Redesigning a minibinder against poly [ADP-ribose] polymerase

The target, a poly [ADP-ribose] polymerase sequence: MKGDLIKLFPVAAGSQKYTDVETELRTSFTPNIISIVQNMTLWKNYQLLKKQLDVNNKHNNERKLFHKRGFNRSYTGTHGAMYGNGSYFAVSATFSQGYAKPDIRNHMRMYLAKVLVGDFTTGRAGMITPPTKSSSNTTDLYDSVADNSANPTIFVVFDDIQAYPEYLTFT

The starting binder, 70 residues long: MSDFAQMLLDMADALNLSDDQRRRIQQIIDKYPDDAEQSLLKVVEMLTPDERQKASAYGDEENEKFKASV

Co-folded model of the target and the binder:
């Protein structure tokens, strides 16, 4: 969809919300602008999925994760994306930022997103969905995958409604 | 007109920005019709610190309405 479903509202430097987002960035860099993101259709679908996961798993395992354009390409090889063919989110803003090339005329753009990671396991190249939790129940899938399930630094989700970009930062 | 473009113009009206500022916002919208993020950046860059605070308060109010509408 073009821009007709998205609204962006600036967050003032010096406000508590600006400070809270800077804290999530956990880096020495300072964003030029932070904005609130609104997408009504995505918000409704995200909230519905969140409720569904709460009923099924008792925990939706919602995380605050980072995403920016081109992040998936950093983990792509000859055999497809390294942890599957989904949307990639980083635990650390610094890790995500190291893969973007600065644009001489444009600021780098990064989303701080809420992501419903749920139950997760280690991903593999070629995945288009999360794997089953057991061979005996092929309808019971993991909700996401990670680069390392014991110590994740990257999560991959395979449904667009599992992530809601709450803030946009320009650096 | 997109929802984002209308939001920027509604914000300009709520902040009582000058006709000149509102015209410049329309020019930014027209220059970046497919890039809401760049449009927002350019609009914020033209605002004074006081206007940025008012824009942020407007956004907080709109976001509360947004959350309540679900």
């Amino acid at each position: 969809m073009k821009g007709d479903l998205i609204k962006l509202f600036p967050v003032a430097a010096g406000s508590q919300k600006y400070t809270d987002v800077e804290t999530e960035l956990r880096t020495s860099f300072t964003p030029n602008i932070i904005s609130i993101v609104q997408n009504m259709t995505l918000w409704k679908n995200y909230q519905l999925l969140k409720k569904q996961l709460d009923v099924n798993n008792k925990h939706n395992n919602e995380r605050k994760l980072f995403h920016k354009r081109g992040f998936n390409r950093s983990y792509t090889g000859t055999h497809g994306a390294m942890y599957g063919n989904g949307s990639y989110f980083a635990v650390s803003a610094t890790f995500s930022q190291g893969y973007a090339k600065p644009d001489i005329r444009n600021h780098m753009r990064m989303y701080l997103a809420k992501v419903l990671v749920g139950d997760f396991t280690t991903g593999r190249a070629g995945m288009i969905t999360p794997p089953t939790k057991s061979s005996s129940n092929t309808t019971d899938l993991y909700d996401s995958v990670a680069d390392n399930s014991a110590n994740p630094t990257i999560f991959v989700v395979f449904d667009d409604i599992q992530a809601y970009p709450e803030y946009l930062t320009f650096t | 007109m997109s929802d984002f473009a209308q939001m920027l113009l509604d914000m300009a009206d709520a902040l009582n920005l000058s006709d000149d500022q509102r015209r410049r916002i329309q020019q930014i919208i027209d220059k970046y019709p497919d890039d809401a993020e760049q449009s927002l950046l350019k609009v914020v860059e033209m605002l004074t610190p006081d206007e940025r605070q008012k824009a942020s308060a407007y956004g907080d109010e709109e976001n509360e309405k947004f959350k309540a509408s679900v």

The site spans target strands bearing L8, F9, P10, I33, R109, Y111 and F170, nearby loops, and a helix bearing M40 and W43. The binder meets it mainly with helices 1, 3 and 4. No experiment stands behind the structures or outcomes here; all are computed predictions. Every swap is in the binder, and each mutant is compared with its parent, the best design so far.

1. Problem: How does the mutant with Q38→M and S69→A compare with the starting design in predicted affinity? Solution: It far outperforms the start and becomes the parent. In helix 3, binder Q38 grazes target R109 and F170, whereas methionine grazes D103 and R109. In helix 4, alanine keeps serine's light touch on target M40 and adds one on K44. Both swaps reduce polarity, but such faint contacts do not explain so large a gain.

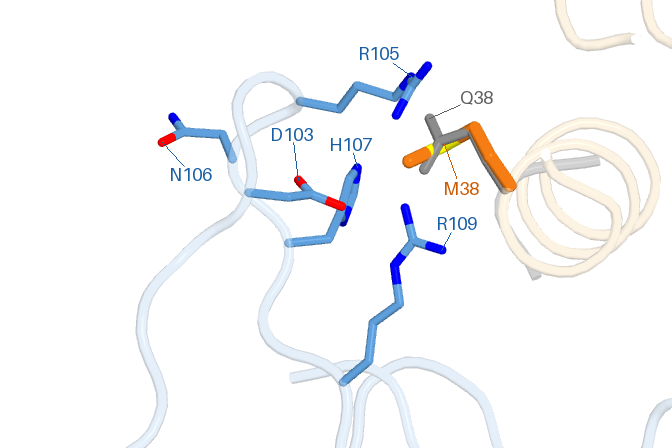
Q38→M beside target D103, H107 and R109, with the old side chain gray, the new one orange and target residues blue. Throughout, dashed lines are the polar contacts of just the one model drawn; the description keeps to bonds found in a majority of the models.

2. Problem: If L41→T, S56→V, E62→Y and N63→Q are made, does binding suffer? Solution: Yes, predicted binding suffers badly, and the parent stays. In the parent, L41 rests against target I33, H107 and F170, S56 hydrogen-bonds to the backbone of target A12, and N63 and the E62 backbone bond to target Q38. The mutant cannot be placed reliably, so which of these contacts fail is unknown.

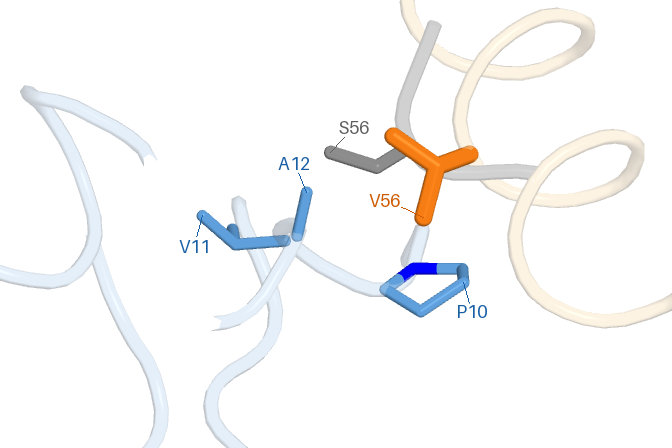
S56→V beside target P10, V11 and A12.

3. Problem: Does the mutant with Y32→F and E37→D improve binding? Solution: No, it is a predicted regression. Binder loop position 32 loses a glancing contact with target R105. In helix 3, aspartate keeps E37's salt bridge to target R109 but loses the hydrogen bond to target Y111 and the packing against L8. Being one carbon shorter, it probably supplies the charge without the reach.

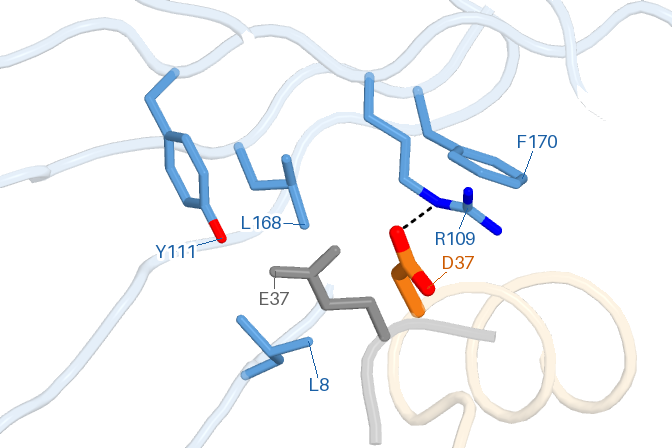
E37→D among target L8, R109, Y111, L168 and F170.

4. Problem: How does the mutant with A36→M and L41→A compare with the parent? Solution: Its predicted affinity falls short. In helix 3, methionine lies against target I6 and L8, where alanine only brushed L8. However, shrinking binder L41 gives up target I33 and H107, leaving only F170. The lost hydrophobic packing may outweigh the added contact.

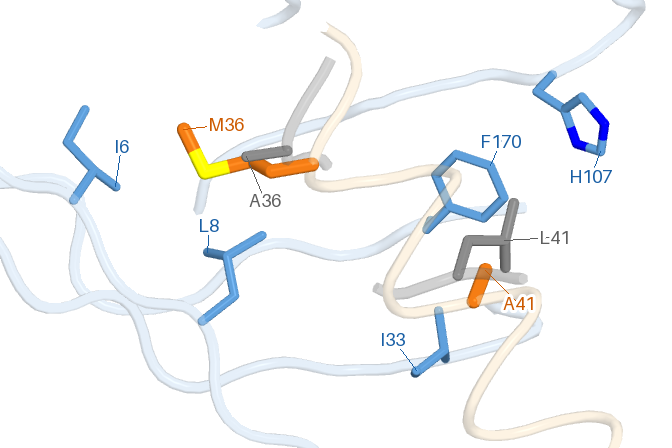
L41→A and A36→M with target I6, L8, I33, H107 and F170.

5. Problem: Would E37→Q and E62→K weaken binding? Solution: Yes, modelled binding drops sharply. Neutral Q37 hydrogen-bonds to target R109, but the salt bridge and the bond to target Y111 disappear. In helix 4, K62 keeps glutamate's packing against target F9 and its backbone bond to Q38. The contacts point toward position 37, although the charge reversal at 62 may also cost something.

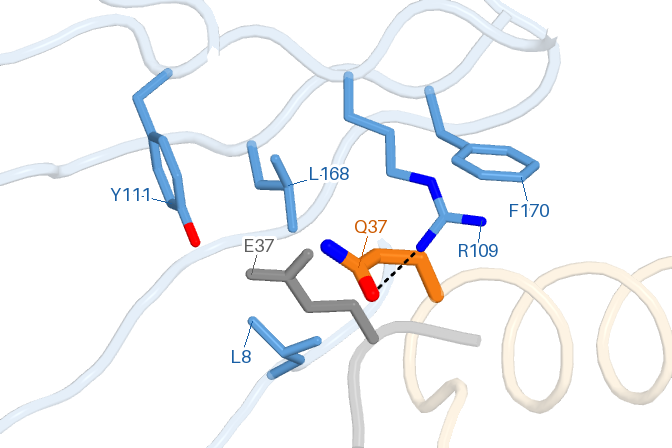
E37→Q among target L8, R109, Y111, L168 and F170.

6. Problem: Do K42→E, E45→L, G59→S and D60→I add up to an improvement? Solution: Yes, a predicted improvement, and this mutant becomes the parent. In helix 3, E42 forms a salt bridge with target R105 where lysine had no lasting contact, and L45 settles against hydrophobic target I33, which glutamate only skimmed. In helix 4, S59 improves on glycine's faint contact, packing against target F9 and bonding to the P10 backbone. These gains apparently outweigh losing binder D60's salt bridge to target K17 and binder N63's bond to target Q38.

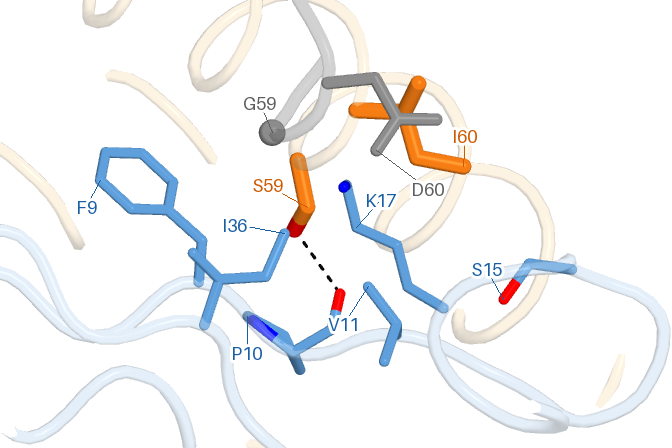
G59→S and D60→I near target F9, P10, V11 and K17.

7. Problem: How does the mutant with E37→W and N63→L measure up? Solution: It falls far short of the parent in predicted affinity. Tryptophan cannot replace E37's salt bridges to target R69 and R109, and the binder sits differently, with W37 against target residues including H67, F89 and Y164. Binder position 63 moves from target I36 to F9 and Q38. The bulky ring may not fit the original arrangement.

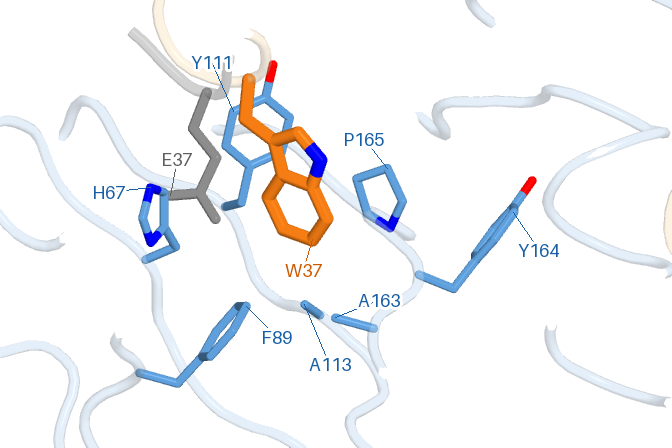
E37→W near target H67, F89, Y111 and Y164, with the parent laid onto the mutant's pose.

8. Problem: With D3→K, D35→E, L41→N and E42→N, does binding suffer? Solution: Yes, the predicted loss is large. Two salt bridges vanish, from binder D35 to target R109 and from binder E42 to target R105. Polar N41 keeps only target I33, and K3 in helix 1 trades target K7 for I6. Binder E37 also loses its bond to target Y111, so the damage is probably shared.

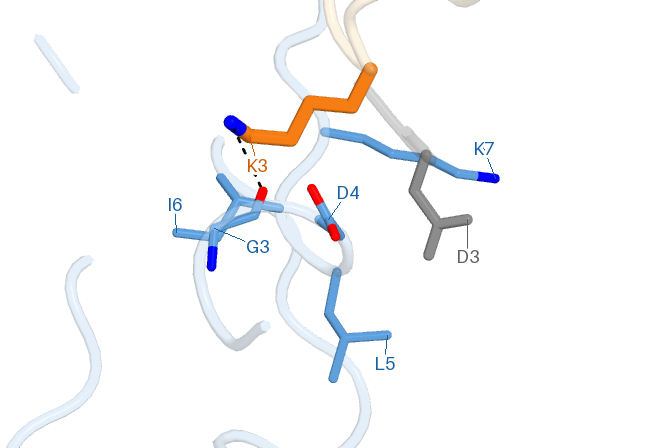
D3→K beside target D4, I6 and K7.

9. Problem: Is the mutant with F4→Q and N63→H an improvement? Solution: Yes, predicted binding improves, and both swaps are carried forward. In helix 1, phenylalanine simply leans on target L8, while glutamine touches K7 as well and hydrogen-bonds to the L8 backbone. In helix 4, H63 stays against target I36 and restores the bond to target Q38. Either new hydrogen bond could account for the gain.

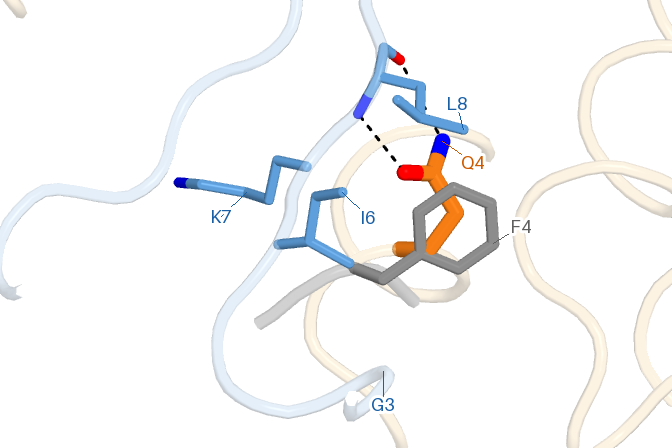
F4→Q beside target I6, K7 and L8.

10. Problem: Where do S56→F and E62→Y leave affinity relative to the parent? Solution: Far below it in the prediction, and no trustworthy bound structure emerges. The parent's small S56 nestles against the target loop at V11 and A12, making a hydrogen bond that phenylalanine's side chain cannot. Yet E62→Y also appears in mutant 2, so either position could be responsible.

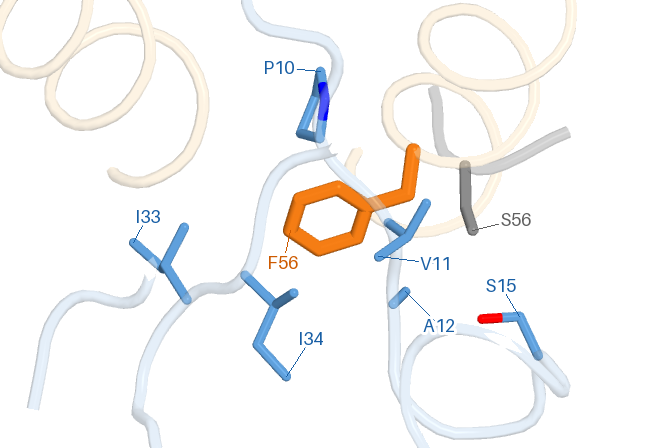
S56→F near target P10, V11 and A12, with the mutant laid onto the parent's pose.

11. Problem: Would binding suffer from E37→Y, L40→M, E42→V and E62→H? Solution: Yes, computed binding suffers severely, and the binder's placement is uncertain. The swaps remove the acids that pair with target R69, R105 and R109, and alter the residues lying against target L8, F9 and P10. Lost charge pairing is a plausible cause, but there are no dependable new contacts to check.

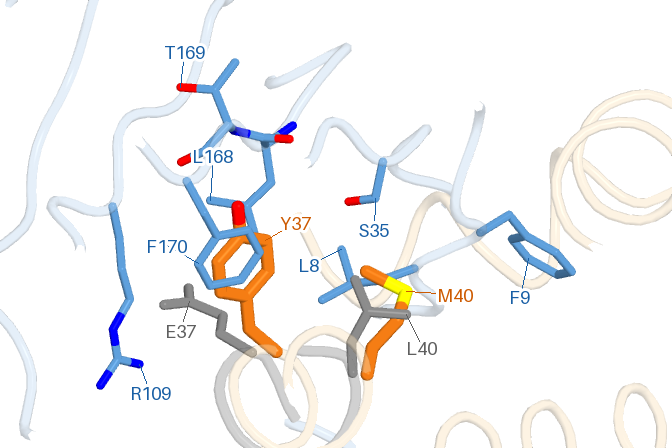
E37→Y and L40→M near target L8, R109 and F170, with the mutant laid onto the parent's pose.

12. Problem: Do E37→D and Y58→F improve on the parent? Solution: No, they bring a large predicted regression. In helix 4, F58 meets target F9 as tyrosine does. D37 keeps the bridge to target R109 but loses target R69, Y111 and L8, while binder L45 and S56 lose packing elsewhere. As in mutant 3, the shorter acid is the likelier cause.

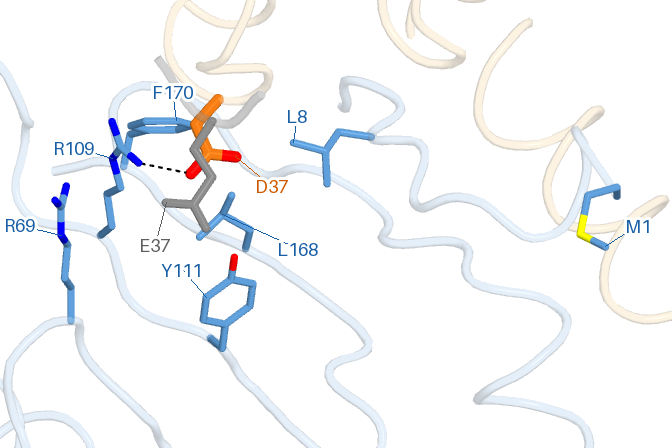
E37→D among target L8, R69, R109 and Y111.

13. Problem: How does the mutant with Q4→L and V44→A compare with the parent? Solution: It trails far behind in predicted affinity. Leucine still touches target L8, but its side chain cannot bond to that backbone. In helix 3, alanine keeps valine's contact with target I33 but no longer reaches P10. Both losses may matter.

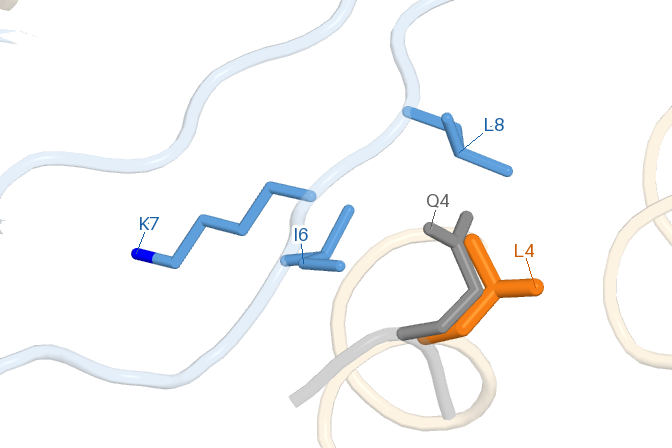
Q4→L beside target I6, K7 and L8.

14. Problem: If Q53→F and E62→A are made, does binding weaken? Solution: Yes, it is predicted to weaken greatly. In the parent's helix 4, Q53 hydrogen-bonds to the backbone of target A13, and E62 lies against target F9. Phenylalanine lacks the polar group and alanine the length, but with no reliable model of the complex these explanations remain tentative.

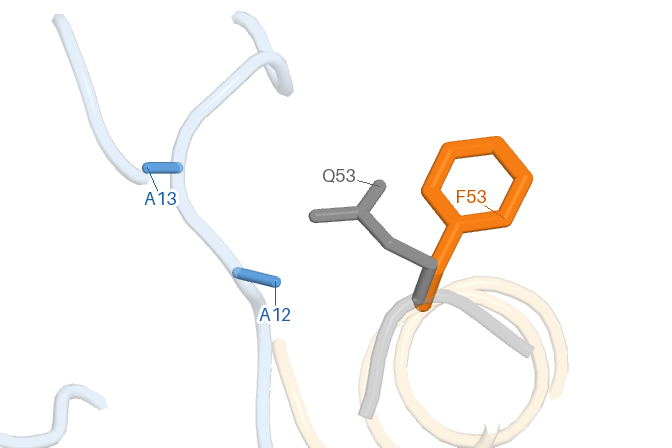
Q53→F beside target A12 and A13, with the mutant laid onto the parent's pose.

15. Problem: Does the mutant with E37→D and E62→D represent an improvement? Solution: No, it is a steep predicted regression, with no convincing placement on the target. Both swaps preserve charge while removing one carbon. This suggests that reach matters, whether from position 37 to target R69 and Y111, from position 62 to target F9, or both.

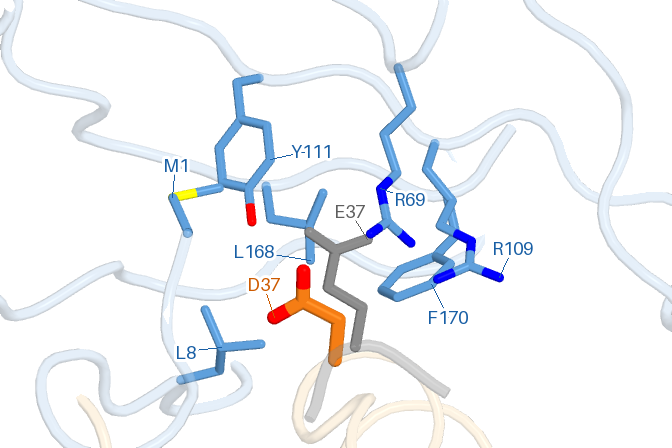
E37→D near target R69, R109 and Y111, with the mutant laid onto the parent's pose.

The best design is mutant 9, predicted to bind far better than the start, with a confidently modelled interface. It carries F4→Q, Q38→M, K42→E, E45→L, G59→S, D60→I, N63→H and S69→A.

Its sequence: MSDQAQMLLDMADALNLSDDQRRRIQQIIDKYPDDAEMSLLEVVLMLTPDERQKASAYSIEEHEKFKAAV

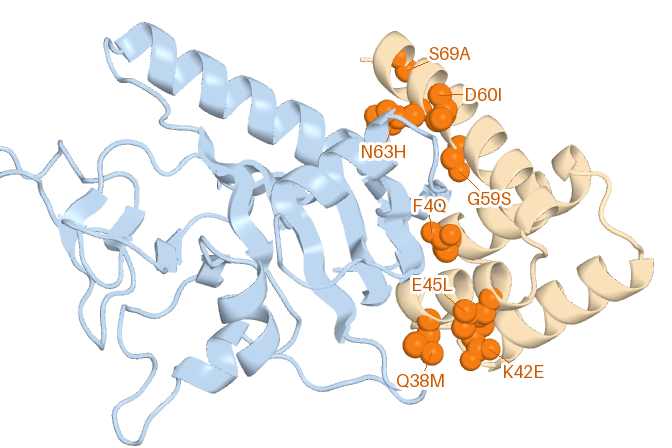
The final complex, with the target pale blue, the binder pale orange and side chains that differ from the start as orange spheres.

What does this target want from a binder? No swap is tested alone, so each preference is an inference. The predictions favor glutamate at binder position 37, long enough to reach target R69, R109 and Y111, supported by acids at 35 and 42 facing target R109 and R105. Beside them, they favor hydrophobic binder L40, L41, V44 and L45 over target L8, P10, I33 and F170. Binder M38 and A69 arrive with the largest predicted gain, though their roles are unclear.

The predictions also favor polar side chains where the target offers hydrogen bonds: binder Q4, Q53, S56 and S59 along the target backbone from L8 to A13, and binder H63 at target Q38. Binder E62, against target F9, is worth keeping, since every mutant that replaces it is predicted to bind far worse. The changes they disfavor are shortening or neutralizing binder E37, trimming the hydrophobic side chains at 41 and 44, and putting nonpolar residues at 4, 53 or 56.